Mutating an antibody Fv against a Bacillales NUDIX domain-containing protein

Target, the NUDIX domain-containing protein: MRNRGATVIIENGRVALIKRTKPHMTYYVFPGGGIESGETPEQAAIRETYEELGVNIRIQRLLKVLEQNGTQHFFLADIVGGNFGTGTGEEYTHTSIERGTYEPVWLDIDDLSSFEVRAREIVDIILS

Starting Fv: VH: QVQLVQSGAEVKKTGSSVKVSCKASGYYFKLSAMHWVRQAPGQALEWMGHFYPYDSDSKYNDKFKGRVTLTVDRSMSTAYMELSSLRSEDTAMYYCKTEYGTGSYWGQGTMVTVSS VL: DIVMTQSPDSLAVSLGERATINCKSSQSLFSDVQKVNLLTWYQQKPGQPPKLLIYWGSNRLSGVPDRFSGSGSGTDFTLTISSLQAEDVAVYYCQNDLKPPYTFGQGTKVEIK

Here is the predicted structure of the unmutated complex.
């Protein structure tokens, strides 16, 4: 159970996500990770998004808080620097069959319902 | 291509109200704030407020509170700014604006002229 | 409300010379969350909407000529045009992007001497 900061980034009709591929499943999550000691949820979202996507972001606002396996904070954000797909976080450098792979992707909003995206509540907000 | 197209110029009498529209295209209208900024002739820019279409979260400049109402029609991707109890000092160009990434996208402006 | 004060109100500069515009905020514009100064510079030509030049105090928007630069931090900011061109004749505004109301400076008119 972890408190997390995550980001919702929309550009050109597409959403930035992390594709997770494991032996028996593929699913997509919003960029983000655990909140570290002394960190706000916003700061965790900024740090994790840089680590996972390689981009610097500007937080617009808190979009939604979900109580799923801990408290998850989802922020609307814009990319303001960096290079998408150049993340250097620990997840990118240590993969295993059990942990699977992490791949930053852009998915078309029109296609989101066709993919296993977590958390579904956030997808519902995007699609509503 | 992000586009914001505003309604045409208005001539109004003091004491009446005006409603300016701003039709958006080329970006995800629901999850982006729409800002309204005005500029009296020869004067500085003045931030009036913003509105998030998703959940109607809004902020107003207290200078205008009670007289400014920001709304949206999500199905038409259109934002509205209504200013009531018009005064001659409300004569100005009214802009809608949205921000995306590092960019700032503005409507062409709507001139509102208030006379007695 | 954060008050934004620009100086000078107007400035006449010879072509090719340096133009310097100052902006002072009544409160620091440094964001502890973003770790940057949330200050924006706009250029506005007659009959046009404002056009963004500089965001976060010093970051030039893609497509803005290199002669434009922003500097400063906290409460004191500067926009510099290193070599004024004819097309730079405009009014320039700073804006607080830290918190609402997102107030603007009163503007600085730049003209050719």
């Amino acid at each position: 159970m972890r408190n997390r900061g995550a980001t919702v980034i929309i550009e050109n009709g597409r959403v930035a996500l992390i594709k997770r591929t494991k032996p028996h499943m593929t699913y997509y999550v919003f960029p983000g990770g655990g909140i570290e000691s002394g960190e706000t949820p916003e700061q965790a979202a900024i740090r994790e998004t840089y680590e996972e996507l390689g981009v610097n972001i500007r937080i617009q606002r808190l979009l939604k808080v979900l109580e799923q396996n801990g408290t998850q904070h989802f922020f609307l954000a814009d990319i303001v620097g960096g290079n998408f797909g150049t993340g250097t976080g620990e997840e990118y450098t240590h993969t295993s069959i059990e942990r699977g792979t992490y791949e930053p992707v852009w998915l078309d909003i029109d296609d989101l319902s066709s993919f296993e995206v977590r958390a579904r509540e956030i997808v519902d907000i995007i699609l509503s | 291509q992000v586009q914001l197209v505003q309604s045409g110029a208005e001539v109004k009498k003091t004491g009446s109200s005006v409603k300016v529209s701003c039709k958006a295209s080329g970006y995800y209208f629901k999850l982006s704030a729409m800002h309204w900024v005005r500029q009296a002739p020869g004067q500085a820019l003045e931030w009036m407020g913003h509105f998030y279409p998703y959940d109607s979260d809004s902020k107003y400049n207290d200078k205008f509170k009670g007289r400014v109402t920001l709304t949206v029609d999500r199905s038409m991707s259109t934002a509205y700014m209504e200013l009531s109890s018009l005064r001659s000092e409300d004569t100005a160009m009214y802009y809608c604006k949205t921000e995306y990434g590092t960019g700032s996208y503005w409507g062409q402006g709507t001139m509102v002229t208030v006379s007695s | 409300d954060i008050v934004m004060t620009q100086s000078p109100d107007s400035l006449a500069v010879s072509l090719g010379e340096r133009a310097t515009i100052n902006c002072k905020s009544s409160q620091s514009l440094f964001s502890d969350v973003q770790k940057v100064n949330l200050l924006t510079w706009y250029q506005q030509k007659p009959g046009q909407p404002p056009k963004l030049l500089i965001y976060w105090g010093s970051n030039r928007l893609s497509g803005v000529p290199d002669r434009f630069s922003g500097s400063g931090s906290g409460t004191d900011f500067t926009l510099t045009i290193s070599s004024l061109q004819a097309e730079d004749v405009a009014v320039y505004y700073c804006q607080n992007d830290l918190k609402p109301p997102y107030t603007f400076g009163q503007g600085t008119k730049v003209e050719i001497k």

The site spanned target strands carrying Arg58, Gln60, Arg61, Leu76 and Val80, along with helices around Glu42 and Ile126. Antibody residues are marked HC (heavy chain) or LC (light chain), and unmarked residues belong to the target. Numbering is sequential along each chain. All structures and effects on binding described here came from computational prediction rather than laboratory tests.

Variant 1. HC Y28S, HC D57Y and HC G101K were made together. HC Tyr28 had rested on Ile10, Ile109 and Ile126 and hydrogen-bonded to the Ile126 backbone, HC Asp57 had formed a salt bridge with Arg61, and the HC Gly101 backbone had bonded to Arg58. From what the model said, the mutations likely diminished binding greatly relative to the start. No reliable pose emerged, so blame could not be divided among lost packing, lost charge pairing and added bulk.

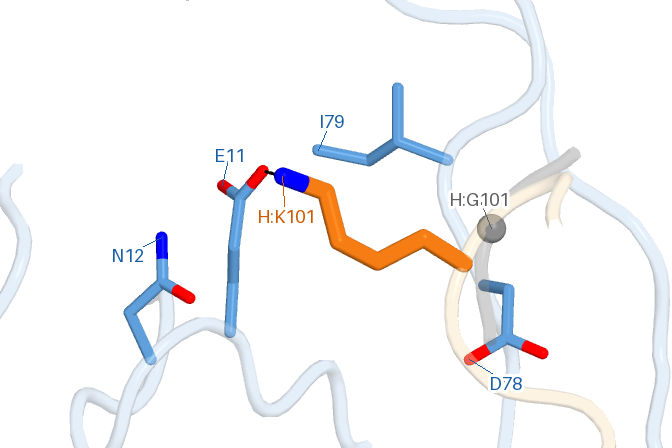
HC G101K with target Glu11, Asn12, Asp78 and Ile79, in the close-up colors of gray for the old residue, orange for the new and blue for the target. In every panel, a dashed line is a polar contact in that particular model; the text counts only contacts that most of the models share.

Variant 2. LC Q34I replaced a CDR-L1 glutamine that hydrogen-bonded to the backbone of Ile57 and Ile59 and lay against Arg58. The predicted verdict, against the starting design, was strongly detrimental. The model could not place the antibody with confidence. Isoleucine has no polar side-chain group, so it probably left that stretch of target backbone without a partner.

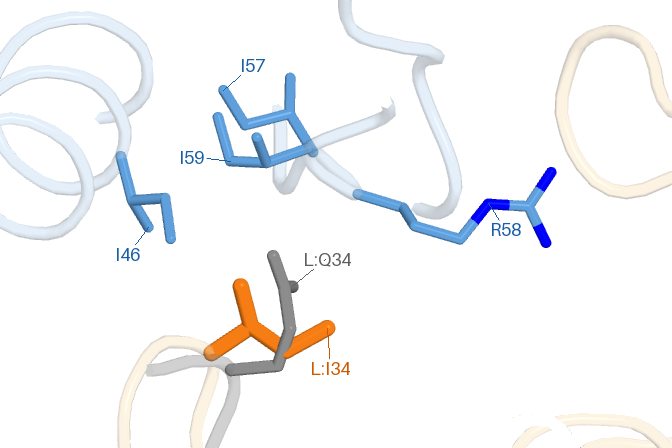
LC Q34I, overlaid on the earlier design's pose, with target Ile46, Ile57, Arg58 and Ile59.

Variant 3. LC K35G and LC N37Y changed a lysine that only grazed Gln43 and an asparagine with no lasting target contact. Our model suggested that the pair enhanced recognition of the target, and it became the best design so far. Neither new residue touched the target consistently, so the contacts did not explain the gain.

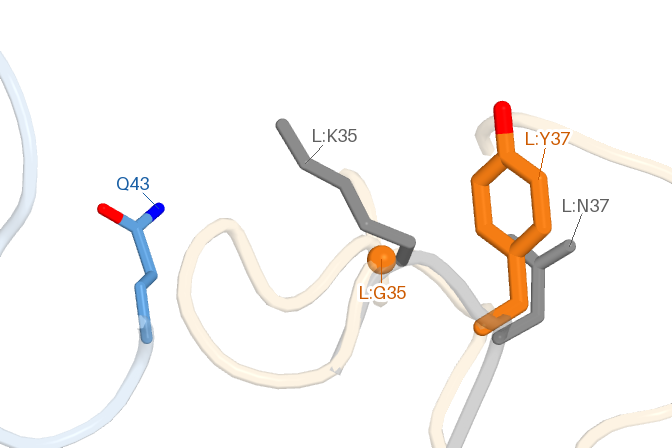
LC K35G and LC N37Y with target Gln43.

Variant 4. HC D57N and LC Q34F replaced an aspartate paired with Arg61 and the glutamine bonded to the Ile57 and Ile59 backbone. By the model's account, they likely diminished binding greatly compared with the best design so far. There was no dependable pose to inspect. Phenylalanine, like isoleucine, cannot supply glutamine's hydrogen bonds, although the lost charge may also have mattered.

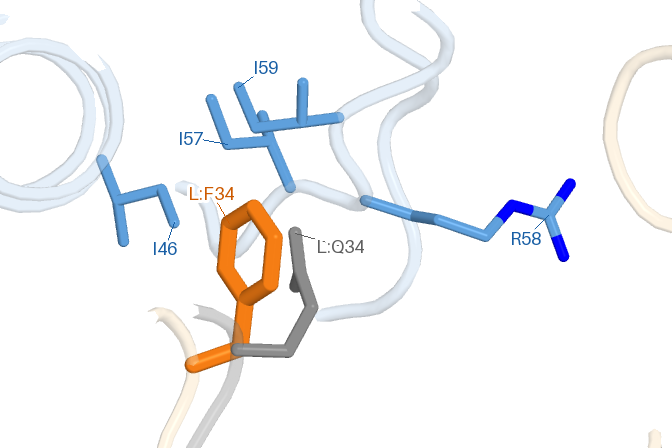
LC Q34F, overlaid on the earlier design's pose, with target Ile46, Ile57, Arg58 and Ile59.

Variant 5. HC Y54R exchanged a CDR-H2 tyrosine that sat against Leu63 and Ile125. The computed verdict was strongly detrimental, and the antibody's placement became uncertain. A ring probably suited this nonpolar patch better than a flexible, charged side chain, which is costly to remove from water.

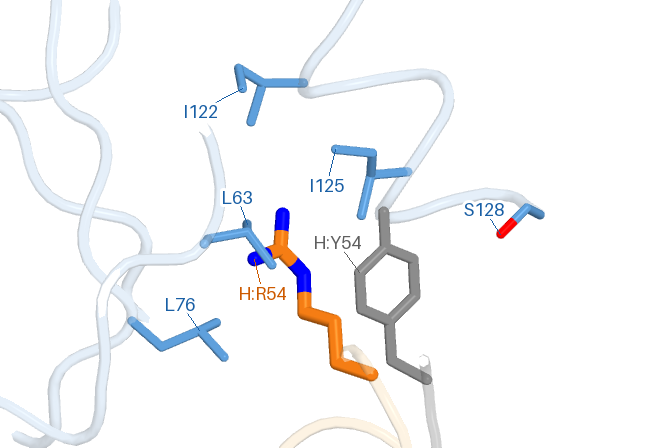
HC Y54R, overlaid on the earlier design's pose, with target Leu63, Leu76, Ile122, Ile125 and Ser128.

Variant 6. HC S32Y enlarged a CDR-H1 serine that just brushed Gln60. Our model suggested that it greatly enhanced recognition, and it was carried forward. The tyrosine lay against Gln60 and Leu76 and hydrogen-bonded to Asp78, apparently filling space the serine could not reach. Hydrogen bonds also appeared from HC Arg74 to Ser128 and from the HC Glu99 backbone to Gln60. HC Tyr100 traded Glu11 and Asn12 for the Ile10 backbone, while HC Lys30 released the Ile125 backbone.

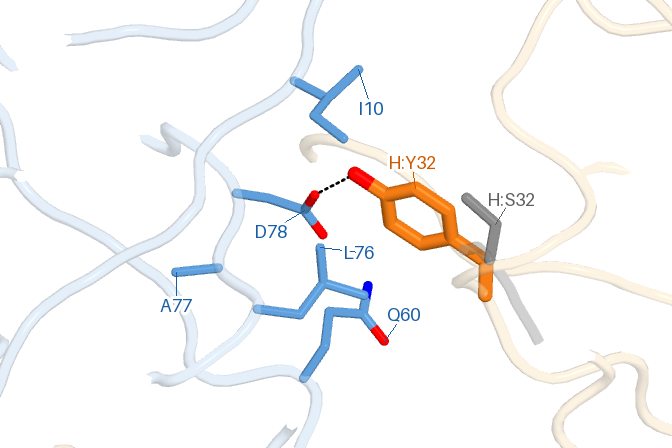
HC S32Y with target Ile10, Gln60, Leu76, Ala77 and Asp78.

Variant 7. HC L31S and LC D32T altered a leucine resting on Leu76 and an aspartate whose backbone bonded to Gln43. From what the model said, binding likely fell far below the best design so far. No trustworthy pose resulted. Since threonine keeps the same backbone groups, the lost leucine packing seemed the likelier cause, but neither mutation was tested alone.

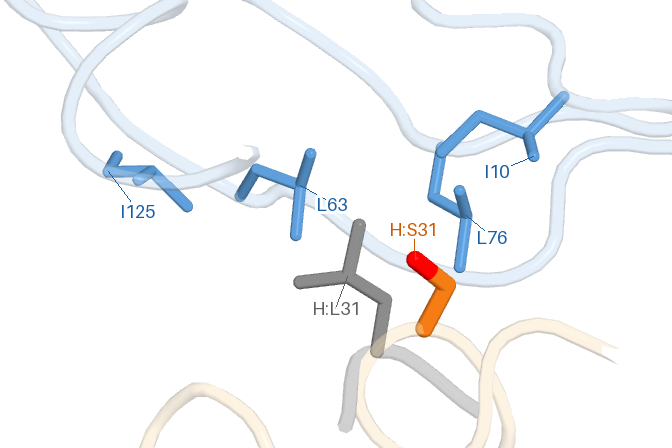
HC L31S, overlaid on the earlier design's pose, with target Ile10, Leu63, Leu76 and Ile125.

Variant 8. HC D55S and LC Y55N replaced a salt-bridge partner of Arg61 and a framework tyrosine that by then only skimmed Val80. The predicted verdict was strongly detrimental. HC Ser55 hydrogen-bonded to Arg61, and LC Asn55 scarcely reached Arg58. Elsewhere, HC Tyr28 lost its hold on Ile126, and HC Tyr32 its bond to Asp78. A neutral hydrogen bond may have been a poor substitute for charge pairing, though either mutation could have contributed.

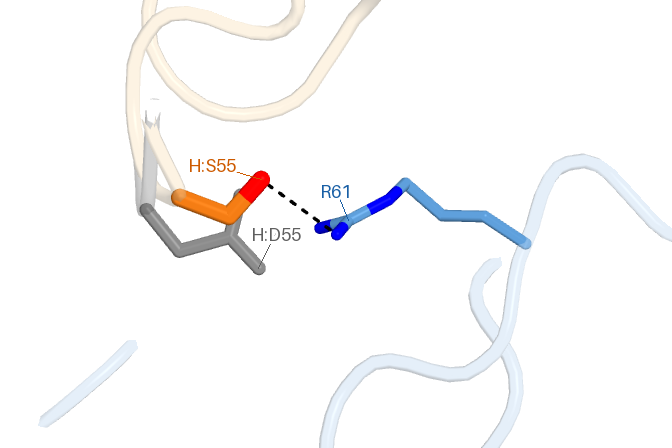
HC D55S with target Arg61.

Variant 9. HC Y32V, HC Y100R and LC D32Y came together. HC Tyr32 had engaged Gln60, Leu76 and Asp78, HC Tyr100 the Ile10 backbone, and the LC Asp32 backbone Gln43. Our model suggested that the combination hindered recognition. HC Arg100 and LC Tyr32 kept their predecessors' bonds, and the arginine added a salt bridge to Asp78. However, HC Val32 made no stable contact, and links to Ile126, Ser128 and Gln60 were lost elsewhere. The new salt bridge apparently could not offset these losses.

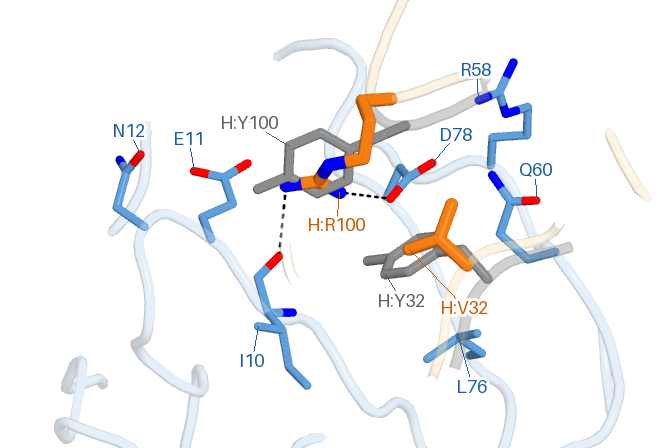
HC Y100R and HC Y32V with target Ile10, Glu11, Asn12, Arg58, Gln60, Leu76 and Asp78.

Variant 10. HC Y32D, HC D57N and HC E99G changed the same CDR-H1 tyrosine, an aspartate paired with Arg61, and a glutamate whose backbone bonded to Gln60. According to the model, they likely diminished binding greatly. HC Asp32 bonded to Gln60 but sat near Asp78, where the like charges probably repelled. HC Asn57 merely leaned on Arg61, and HC Gly99 lost steady contact. HC Tyr100 and HC Gly101 also lost hydrogen bonds, which new Arg58 contacts from HC Tyr100 and LC Asp97 seemingly did not make up for.

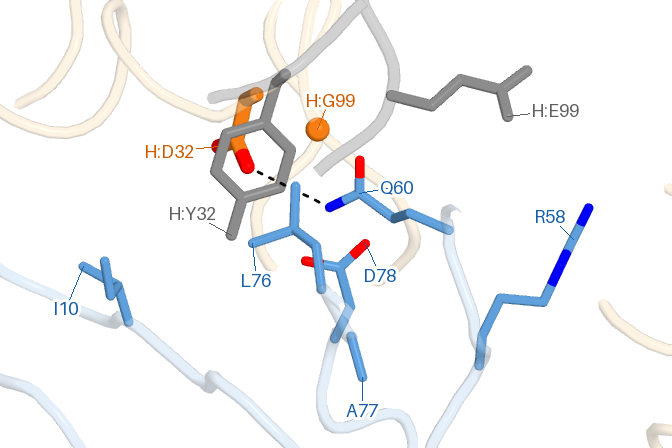
HC Y32D and HC E99G with target Ile10, Arg58, Gln60, Leu76, Ala77 and Asp78.

Variant 11. HC Y32M, HC D55W and HC E99S replaced the tyrosine spanning Gln60, Leu76 and Asp78, the other aspartate on Arg61, and the glutamate at Gln60. The modelled verdict was strongly detrimental. HC Met32 and HC Ser99 made only glancing contacts, while HC Trp55 lay on Arg61 and Leu63. Nonpolar bulk probably could not replace the tyrosine's hydrogen bond or the aspartate's charge, though the effects were not separable.

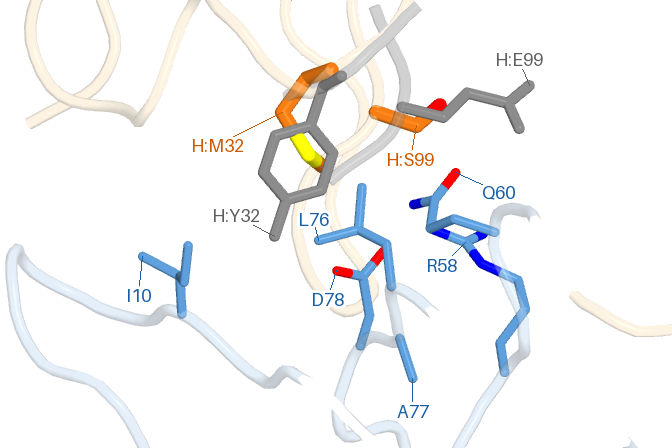
HC Y32M and HC E99S with target Ile10, Arg58, Gln60, Leu76, Ala77 and Asp78.

Variant 12. HC Y28F, HC Y54H and LC L98Y were combined. HC Tyr28 had covered Ile10, Ile109 and Ile126 and bonded to the Ile126 backbone, HC Tyr54 had touched Ile125, and LC Leu98 had made no persistent contact. Our model suggested that they enhanced recognition, and all were kept. HC Phe28 and HC His54 preserved the packing, although the phenylalanine gave up the hydrogen bond, and LC Tyr98 found no steady partner. HC Lys30 regained the Ile125 backbone and settled against Ile126, while HC Tyr32 added packing with Asp78. Retaining rings seemed sufficient at both mutated HC positions, but no single mutation could be credited.

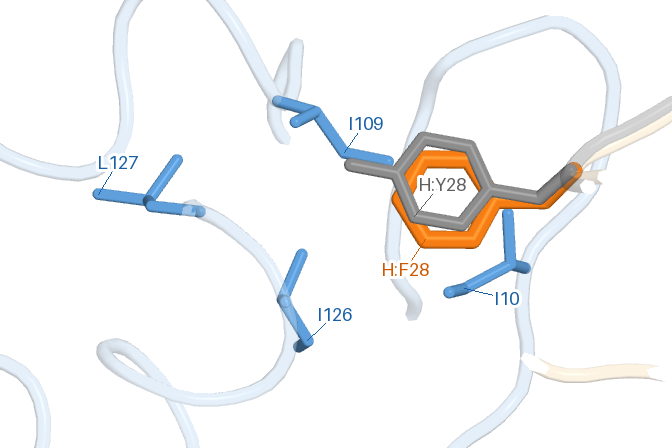
HC Y28F with target Ile10, Ile109, Ile126 and Leu127.

Variant 13. LC D32Q, LC Q34E and LC W56D changed the aspartate at Gln43, the glutamine bonded to Ile57 and Ile59, and a tryptophan lying across Arg58 and Val80. From what the model said, they likely diminished binding greatly. LC Gln32 kept its backbone bond and LC Asp56 formed a salt bridge with Arg58, but LC Glu34 hardly met Ile59, and HC hydrogen bonds to Arg58, Gln60 and Ile125 disappeared. Charged glutamate cannot donate hydrogen bonds as glutamine does, which may have compounded the loss of the tryptophan's broad surface.

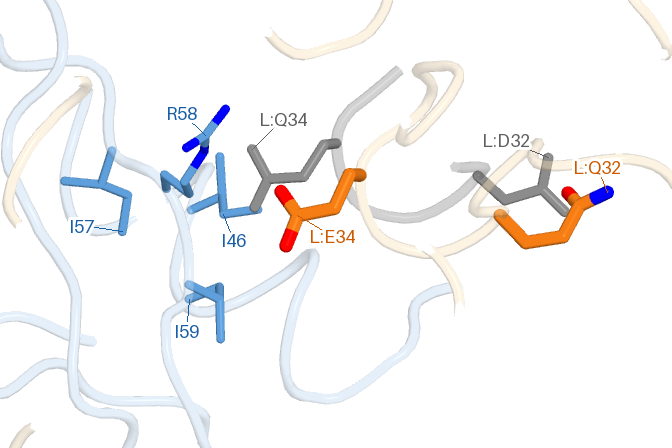
LC Q34E and LC D32Q with target Ile46, Ile57, Arg58 and Ile59.

Variant 14. HC D55I alone replaced an aspartate salt-bridged to Arg61. The predicted verdict was detrimental. The isoleucine made only faint contact with Arg61, HC Asp57 lost its own salt bridge to it, and HC Lys30 lost its bond to Ile125. HC Asp55 may therefore have held the arginine in place for its neighbor as well.

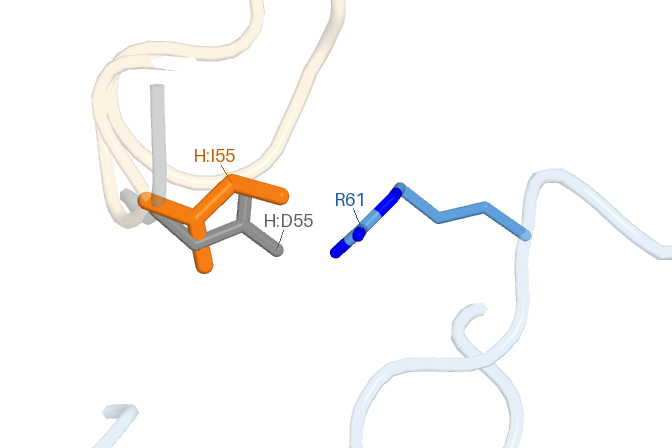
HC D55I with target Arg61.

The best design overall was variant 12, predicted to bind far better than the start. It carried HC Y28F, HC S32Y, HC Y54H, LC K35G, LC N37Y and LC L98Y.

Final Fv: VH: QVQLVQSGAEVKKTGSSVKVSCKASGYFFKLYAMHWVRQAPGQALEWMGHFYPHDSDSKYNDKFKGRVTLTVDRSMSTAYMELSSLRSEDTAMYYCKTEYGTGSYWGQGTMVTVSS VL: DIVMTQSPDSLAVSLGERATINCKSSQSLFSDVQGVYLLTWYQQKPGQPPKLLIYWGSNRLSGVPDRFSGSGSGTDFTLTISSLQAEDVAVYYCQNDYKPPYTFGQGTKVEIK

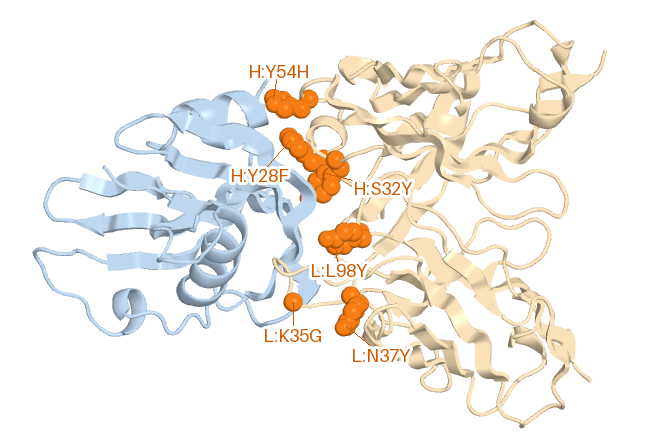
The whole final complex, with the target pale blue, the binder pale orange and side chains that differ from the start as orange spheres.

The predictions most clearly favored tyrosine at HC 32, with its ring against Gln60 and Leu76 and its hydroxyl reaching Asp78. They also favored glutamine at LC 34 for the Ile57 and Ile59 backbone, aspartate at HC 55 for Arg61, and a ring such as tyrosine or histidine at HC 54 beside Ile125. Evidence from combined mutations, which was less direct, supported an aromatic residue at HC 28 over the isoleucine cluster, leucine at HC 31 on Leu76, aspartate at HC 57 near Arg61, and tryptophan at LC 56 across Arg58 and Val80. The predictions disfavored shrinking nonpolar contacts to serine, putting arginine on the Leu63 and Ile125 patch, bringing a negative charge near Asp78, neutralizing the partners of Arg61, and giving up the amide at LC 34.